The nanobody studied here covered a largely helical surface of a winged helix-turn-helix domain-containing protein from Gilvibacter, where small nonpolar side chains lay among polar and charged ones. All structures and binding effects described were inferred by computation, and none was observed experimentally.

Target sequence: MSLEIKSRIWIEKDGQTLLGHGRVQLLAAIEATGSLSAAAKSISLSYKKAWRLLDEMNTTAATPLVVTSVGGKDGGGAQLTEAGTQIVASFNHIRSECDKLLDQLSKQLPPA

Starting nanobody: EVQLVESGGGLVQAGGSLRLSCVASGIFSRLEFMAWYRQPPGNERDWVATILDGKQIYADSVKGRFTVSRDNAKNTLYLQMNSLEPEDTATYYCWDLYRKIWGQGTLVTVSS

Structure prediction before any mutation:
């Protein structure tokens, strides 16, 4: 039986949360569905909260990470910008490297 | 390089059952953020189920009939499909929300 080290990682810009676990999931769901409403459903997030997170990300980022259109399917169309695609890719890469290190360090823990 | 490979599709009579598998290969991966989508013939891809942080989330059309699960030791995501209906006919894809990759799909045909 082995122990596992867990962690949470998020990116801040000027002291504000820009991107983290939940926001990356929302962005990935938007990419998969093309719709904020459908994205929210697929990750069990209310439409109101999904909109709030999207607005917070776009306000915090130097350029918008998501663009939306009014009257789209399932309550409005949404897609990632080039900046949004790039920051998600960077976050996922960083997370992967951290997970590799934590898995190695987990092997150094004594048996419980 | 990460790949997702679905299997377990086939022809089944209405009321029957199938279990789909999605094997993640060539990876350091935790299957904590995975989803199943399906594409009916001539239609767009629809969300089926999500496994997220140990929770299972289902589309209304499959709730009570389908079960998503994972086996991290085998790097495999499963979709158990019971009480199949002709409307379930589709190519089923697994989706890694974290890495934003799709599998190649496995065809399920439900005959009346």
């Amino acid at each position: 039986m082995s122990l596992e080290i867990k962690s949470r990682i998020w990116i801040e810009k000027d002291g504000q949360t820009l991107l983290g676990h939940g926001r990356v999931q929302l962005l990935a769901a938007i990419e998969a569905t093309g719709s904020l409403s459908a994205a929210a459903k697929s990750i069990s997030l209310s439409y109101k909260k999904a909109w709030r997170l999207l607005d917070e990300m776009n306000t915090t980022a130097a350029t918008p990470l998501v663009v939306t259109s009014v009257g789209g399917k399932d309550g409005g169309g949404a897609q990632l910008t080039e900046a949004g695609t790039q920051i998600v890719a960077s976050f996922n890469h960083i997370r992967s490297e951290c997970d590799k290190l934590l898995d190695q360090l987990s092997k150094q823990l004594p048996p419980a | 390089e990460v790949q997702l490979v679905e299997s377990g599709g086939g022809l089944v009579q209405a009321g029957g059952s199938l279990r789909l598998s999605c094997v993640a290969s060539g990876i350091f991966s935790r299957l904590e953020f995975m989803a199943w989508y399906r594409q009916p013939p001539g239609n767009e891809r629809d969300w089926v189920a999500t496994i997220l942080d140990g929770k299972q989330i289902y589309a209304d059309s499959v709730k009570g009939r389908f079960t998503v699960s994972r086996d991290n030791a085998k790097n495999t995501l499963y979709l158990q499909m019971n009480s199949l209906e002709p409307e379930d006919t589709a190519t089923y894809y697994c989706w890694d929300l974290y890495r934003k990759i799709w599998g190649q799909g496995t065809l399920v045909t439900v005959s009346s």

Residues are numbered sequentially along each chain, without an antibody numbering scheme. Every substitution was made in the binder, on the running best, which was initially the starting nanobody.

## Design 1: Y98M

The predicted effect of Y98M, in CDR3, was strongly negative. Tyr98 had rested against the target's Asn92 and Arg95, hydrogen bonding through its own backbone to Asn92 and also to the backbone of target Ser96. With methionine, no reliable binding pose emerged. A flexible chain lacking both ring and hydroxyl may have anchored this loop poorly.

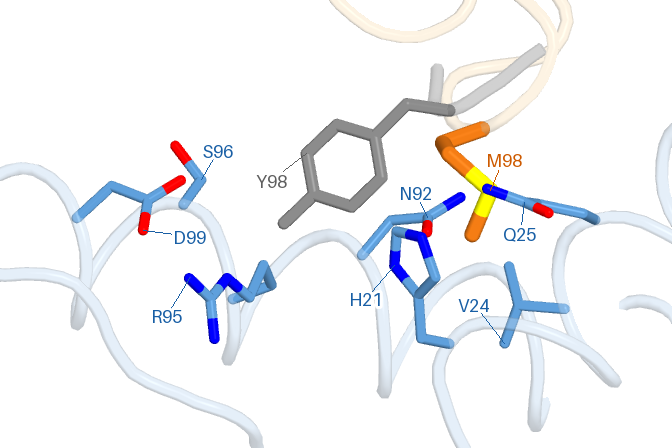
Y98M on the earlier pose near target Asn92, Arg95 and Ser96, with the old side chain gray, the new one orange and target residues blue. The close-ups each come from a single predicted structure, whose polar contacts are dashed; the discussion ignores those that don't recur across predictions.

## Design 2: F33Y

F33Y, in CDR1, had a neutral predicted effect and was not retained. Both rings lay against the target's His21, and the added hydroxyl found no partner.

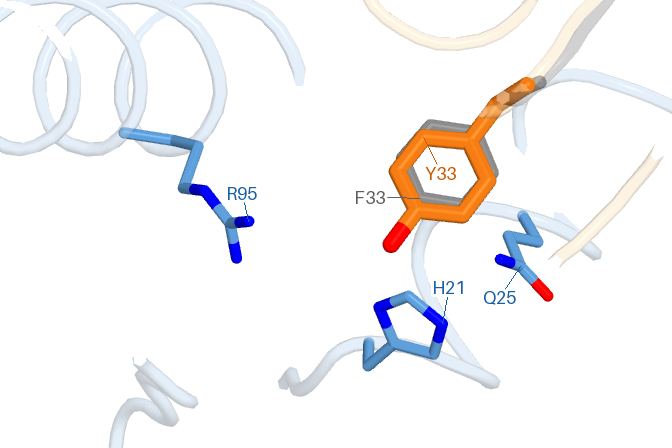
F33Y beside target His21 and Gln25.

## Design 3: I57V, Y98T and K100R

Together, I57V, Y98T and K100R had a positive predicted effect, and all three entered the running best. In CDR2, the shorter Val57 kept contact with target Ser44 but lost Ile43. Thr98 preserved only the backbone hydrogen bond to target Asn92, so a ring was evidently not essential there. Arg100, in CDR3, maintained lysine's salt bridge to target Glu31 and its contacts with Ala28 and Val88.

Elsewhere, binder Lys55 gained a hydrogen bond to target Ser44, while binder Leu52 and Asp53 lost their links to target Gln25 and His21, respectively. No single substitution could be credited.

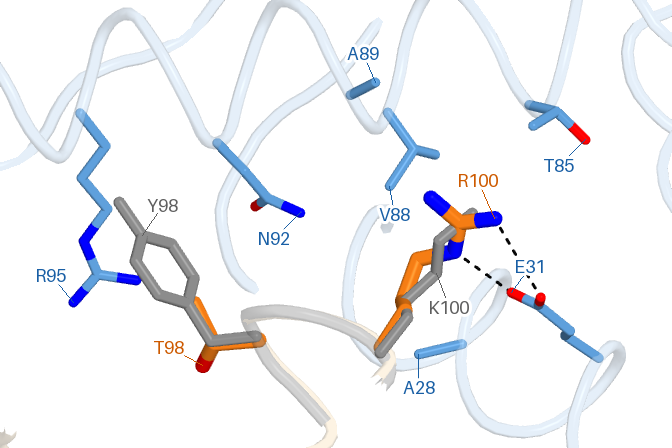
K100R and Y98T near target Ala28, Glu31, Val88 and Asn92.

## Design 4: T50S

For T50S, in CDR2, the predicted effect was positive, and serine was carried forward. Both residues hydrogen bonded to the backbone of target Ser42, so the contacts did not explain the gain. Removing threonine's methyl group may have eased a tight fit while preserving the hydroxyl.

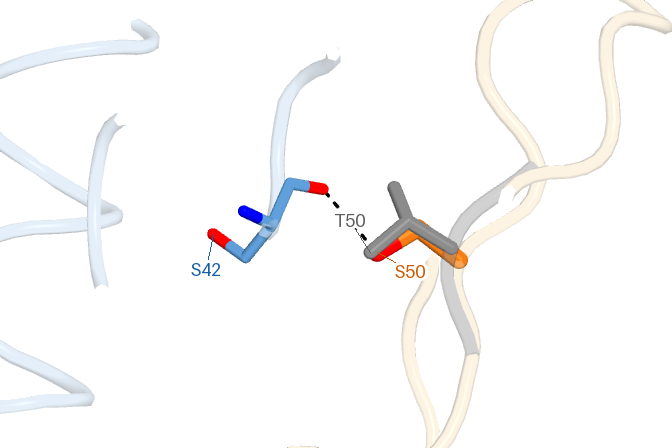
T50S beside target Ser42.

## Design 5: F33I, S50T and L97S

The combination of F33I, S50T and L97S was negative in its predicted effect. Phe33 had by now been touching target His21 and Gln25, whereas isoleucine reached only Gln25. In CDR3, Leu97 and Ser97 both merely grazed the target. Thr50 kept its hydrogen bond but reversed the preceding gain, so the loss of the ring need not have been the cause.

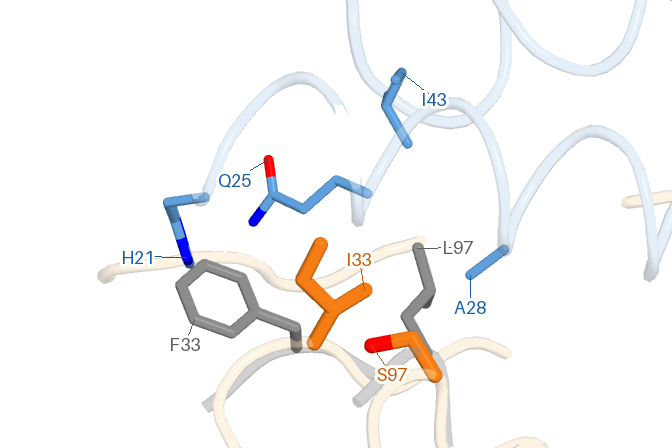
F33I and L97S near target His21, Gln25, Ala28 and Ile43.

## Design 6: K55R, L97P and R100M

K55R, L97P and R100M produced a neutral predicted effect, leaving the running best unchanged. Arg55, in CDR2, lost lysine's hydrogen bond to target Ser44, and Pro97 remained marginal to the interface. Met100 gave up the salt bridge but lay against target Ala28, Glu31, Leu80 and Val88. Its long nonpolar chain may have compensated, as may the restored bond between binder Asp53 and target His21.

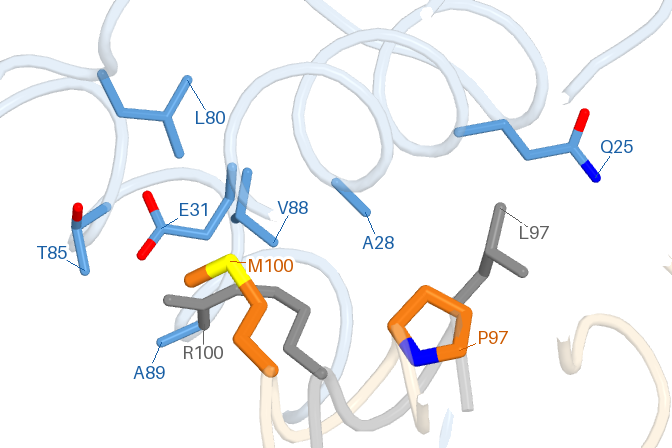
R100M and L97P near target Ala28, Glu31, Leu80 and Val88.

## Design 7: F33H, K55N and R100G

A strongly negative predicted effect followed from F33H, K55N and R100G. His33 hydrogen bonded to target Gln25 but left His21, and Asn55 lost the bond to Ser44. Glycine, having no side chain, surrendered arginine's salt bridge and packing. The binder shifted, losing Thr98's bond to target Asn92, and new salt bridges to target Lys41 and Lys100 apparently did not compensate.

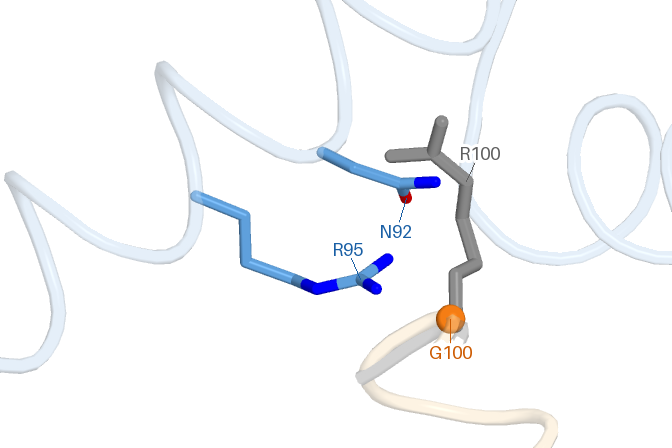
R100G near target Asn92 and Arg95, with the old binder laid onto the new pose.

## Design 8: F33Y, L52F and T98V

With F33Y, L52F and T98V, the predicted effect was heavily negative. Tyr33 added a hydrogen bond to target His21, Phe52 in CDR2 extended leucine's contact from target Ile43 to Ser44, and Val98 retained the backbone bond to Asn92. These contacts did not account for the decline. Since F33Y had been neutral in an earlier background, the bulk at 52 or the missing hydroxyl at 98 seemed likelier causes.

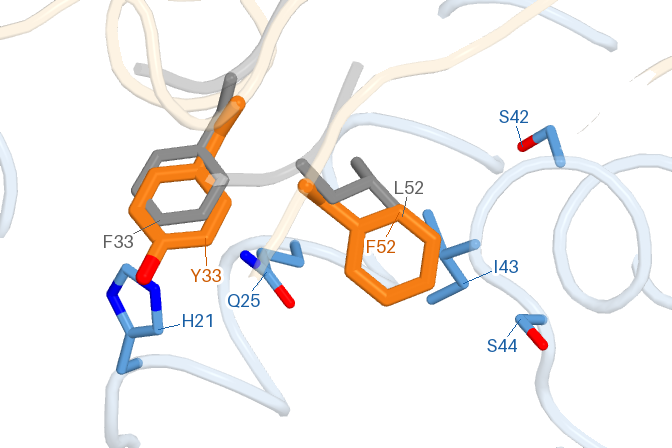
L52F and F33Y near target His21, Gln25, Ile43 and Ser44.

## Design 9: F28R, K55D and L97I

F28R, K55D and L97I gave a strongly negative predicted effect. In CDR1, Phe28 had by then no stable contact, and its arginine replacement lay against the target's Lys100, bringing like charges together. Asp55 lost the hydrogen bond to target Ser44. Either change might have outweighed the firmer packing of Ile97 against target Gln25 and Ile43.

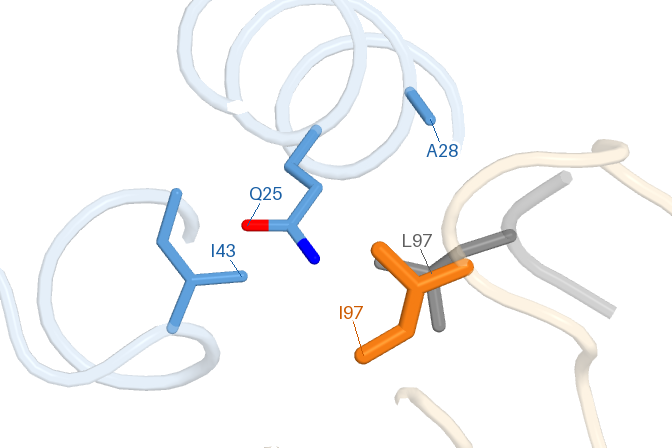
L97I beside target Gln25, Ala28 and Ile43.

## Design 10: F33W

The predicted effect of F33W was positive, and this design became the running best. Tryptophan kept phenylalanine's contacts with target His21 and Gln25 and also reached Val24, suggesting that its larger ring covered more nonpolar surface. Binder Asp53 regained its hydrogen bond to target His21 and binder Leu97 settled against Ala28, although binder Lys55 lost its bond to Ser44.

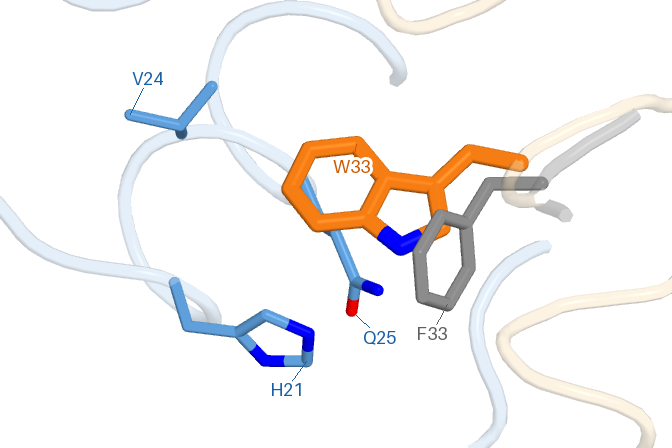
F33W beside target His21, Val24 and Gln25.

## Design 11: S50A

S50A was strongly negative in its predicted effect. Alanine lacks the hydroxyl with which Ser50 could bond to the backbone of target Ser42, and the complex could no longer be modelled with confidence. Small size alone appeared insufficient here.

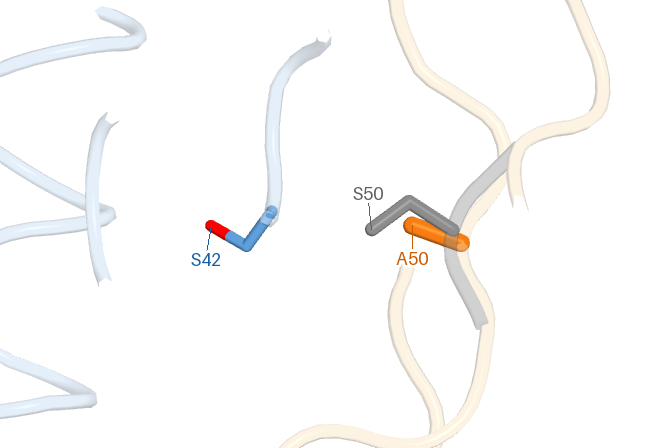
S50A laid onto the earlier pose beside target Ser42.

## Design 12: V57Y, T98N and R100Y

For V57Y, T98N and R100Y, the predicted effect was large and negative. Tyr57 still touched target Ser44, but Asn98 abandoned Asn92 for a hydrogen bond to Gln25. Tyr100 packed against target Ala28, Glu31 and Val88, replacing the salt bridge to Glu31 with a neutral hydrogen bond. Binder Trp33 also lost target Val24, and binder Asp53 lost His21, so the cost may have been spread across the interface.

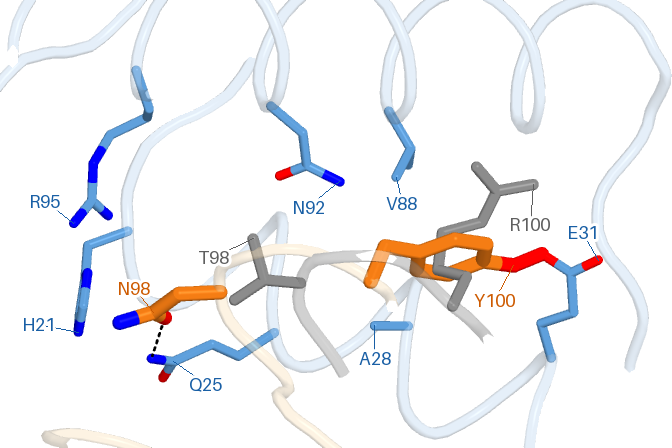
R100Y and T98N near target Gln25, Glu31, Val88 and Asn92.

## Design 13: D53S, V57P and L97R

D53S, V57P and L97R together had a severely negative predicted effect. The original residues had engaged target His21, Ser44 and Ala28, respectively, but the variant had no dependable pose. Possible causes included a lost hydrogen bond at 53, a proline-distorted backbone at 57 and a bulky charge against target Ala28.

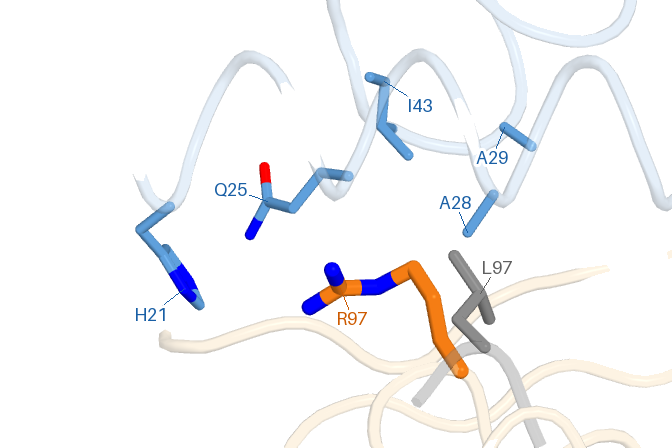
L97R near target Gln25, Ala28 and Ile43.

## Design 14: S50N

With S50N, the predicted effect was strongly negative. The serine's bond to target Ser42 gave way to an uncertain pose. Asparagine can also donate hydrogen bonds, but its larger amide probably could not match the hydroxyl's geometry.

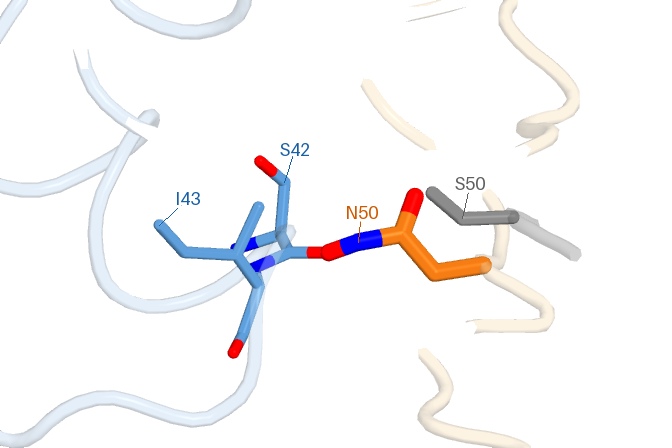
S50N beside target Ser42 and Ile43.

## Design 15: R100T

R100T had a large negative predicted effect. Threonine touched only target Ala28, losing Val88 and the salt bridge to Glu31, while binder Trp33 and Asp53 lost their links to target Val24 and His21. Given that methionine had been tolerated in Design 6, reach may have mattered at least as much as charge.

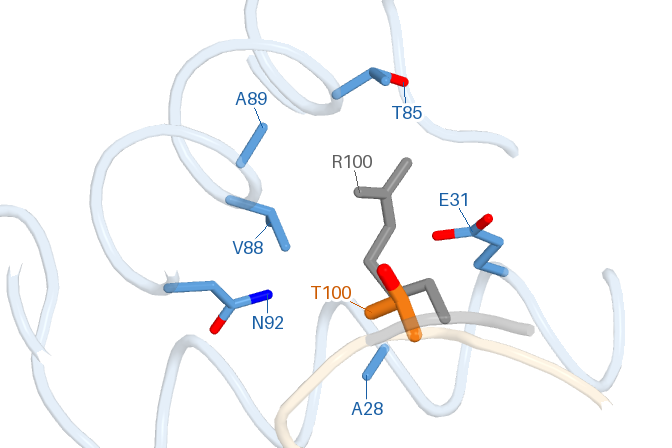
R100T near target Ala28, Glu31 and Val88.

## Design 16: L52T

The predicted effect of L52T was sharply negative. Leucine had packed against target Ile43, whereas the shorter, polar threonine only brushed Gln25. Nearby, binder Trp33 lost target Val24 and binder Asp53 lost His21, suggesting that the nonpolar pairing of leucine and isoleucine also supported neighbouring contacts.

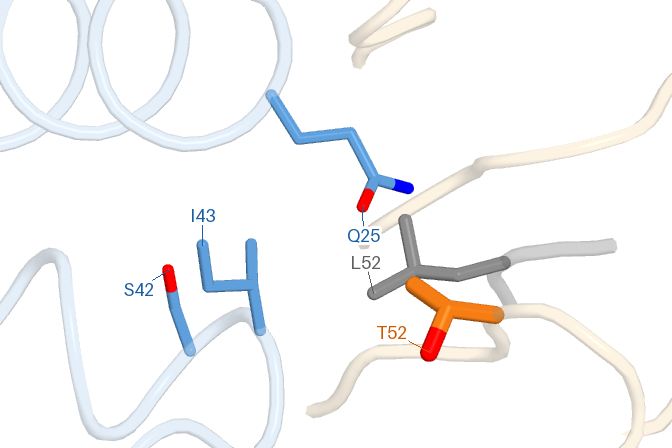
L52T near target Gln25, Ser42 and Ile43.

## Design 17: S50Y, V57I and L97S

Combining S50Y, V57I and L97S gave a strongly negative predicted effect. The replaced residues had contacted target Ser42, Ser44 and Ala28, and the variant could not be placed reliably. Tyrosine's bulk at the sensitive position 50 was a plausible cause, though it was not tested alone.

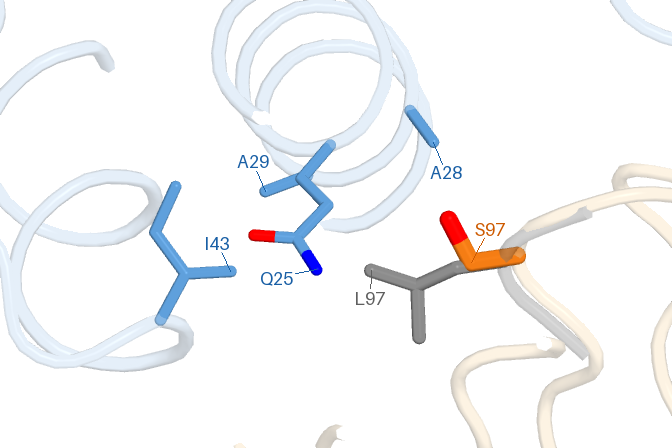
L97S laid onto the earlier pose near target Gln25, Ala28 and Ile43.

## Design 18: S50D

For S50D, the predicted effect was strongly negative. No trustworthy pose was found for the aspartate variant. Unlike serine's hydroxyl, a charged carboxylate cannot donate a hydrogen bond to the backbone of target Ser42, and it would be costly to bury.

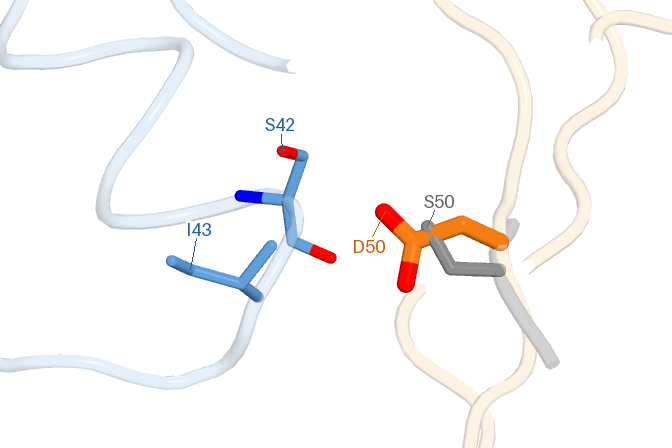
S50D beside target Ser42 and Ile43.

## What the predictions favored

The best overall was Design 10, which carried F33W, T50S, I57V, Y98T and K100R. It had a confidently modelled interface and was predicted to bind far better than the starting nanobody.

Final sequence: EVQLVESGGGLVQAGGSLRLSCVASGIFSRLEWMAWYRQPPGNERDWVASILDGKQVYADSVKGRFTVSRDNAKNTLYLQMNSLEPEDTATYYCWDLTRRIWGQGTLVTVSS

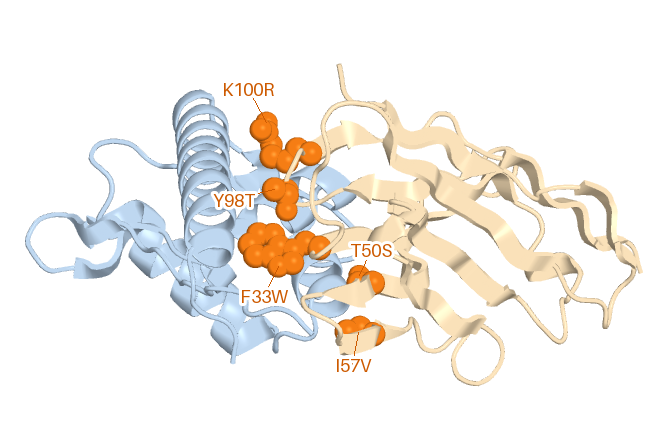
The final complex, with the target pale blue, the binder pale orange and side chains that differ from the start as orange spheres.

The predictions favored a small hydroxyl at binder position 50, facing the backbone of target Ser42, with serine ahead of threonine. They also favored tryptophan at 33, across target His21, Val24 and Gln25, and leucine at 52, against Ile43. Position 100 appeared to need a long side chain reaching target Glu31 and Val88, with arginine retained and methionine tolerated in combination. Thr98 against target Asn92 and Val57 against Ser44 were supported only as part of a group.

Around these positions, binder Asp53 bonded to target His21, Leu97 touched Ala28, and Arg30 formed a salt bridge with Asp103 despite lying near Lys6. The binder's Tyr37, Trp95 and Trp102 gathered around target Ala32, and its Trp47 covered Lys41 and Ser42. Of these, only Asp53 and Leu97 were varied, and never alone.

The predictions most clearly argued against alanine, asparagine or aspartate at 50, threonine at 52 or 100, and methionine at 98. Added contacts did not ensure a predicted gain, and the favored designs preserved the bonds to target Ser42, Glu31 and Asn92 together.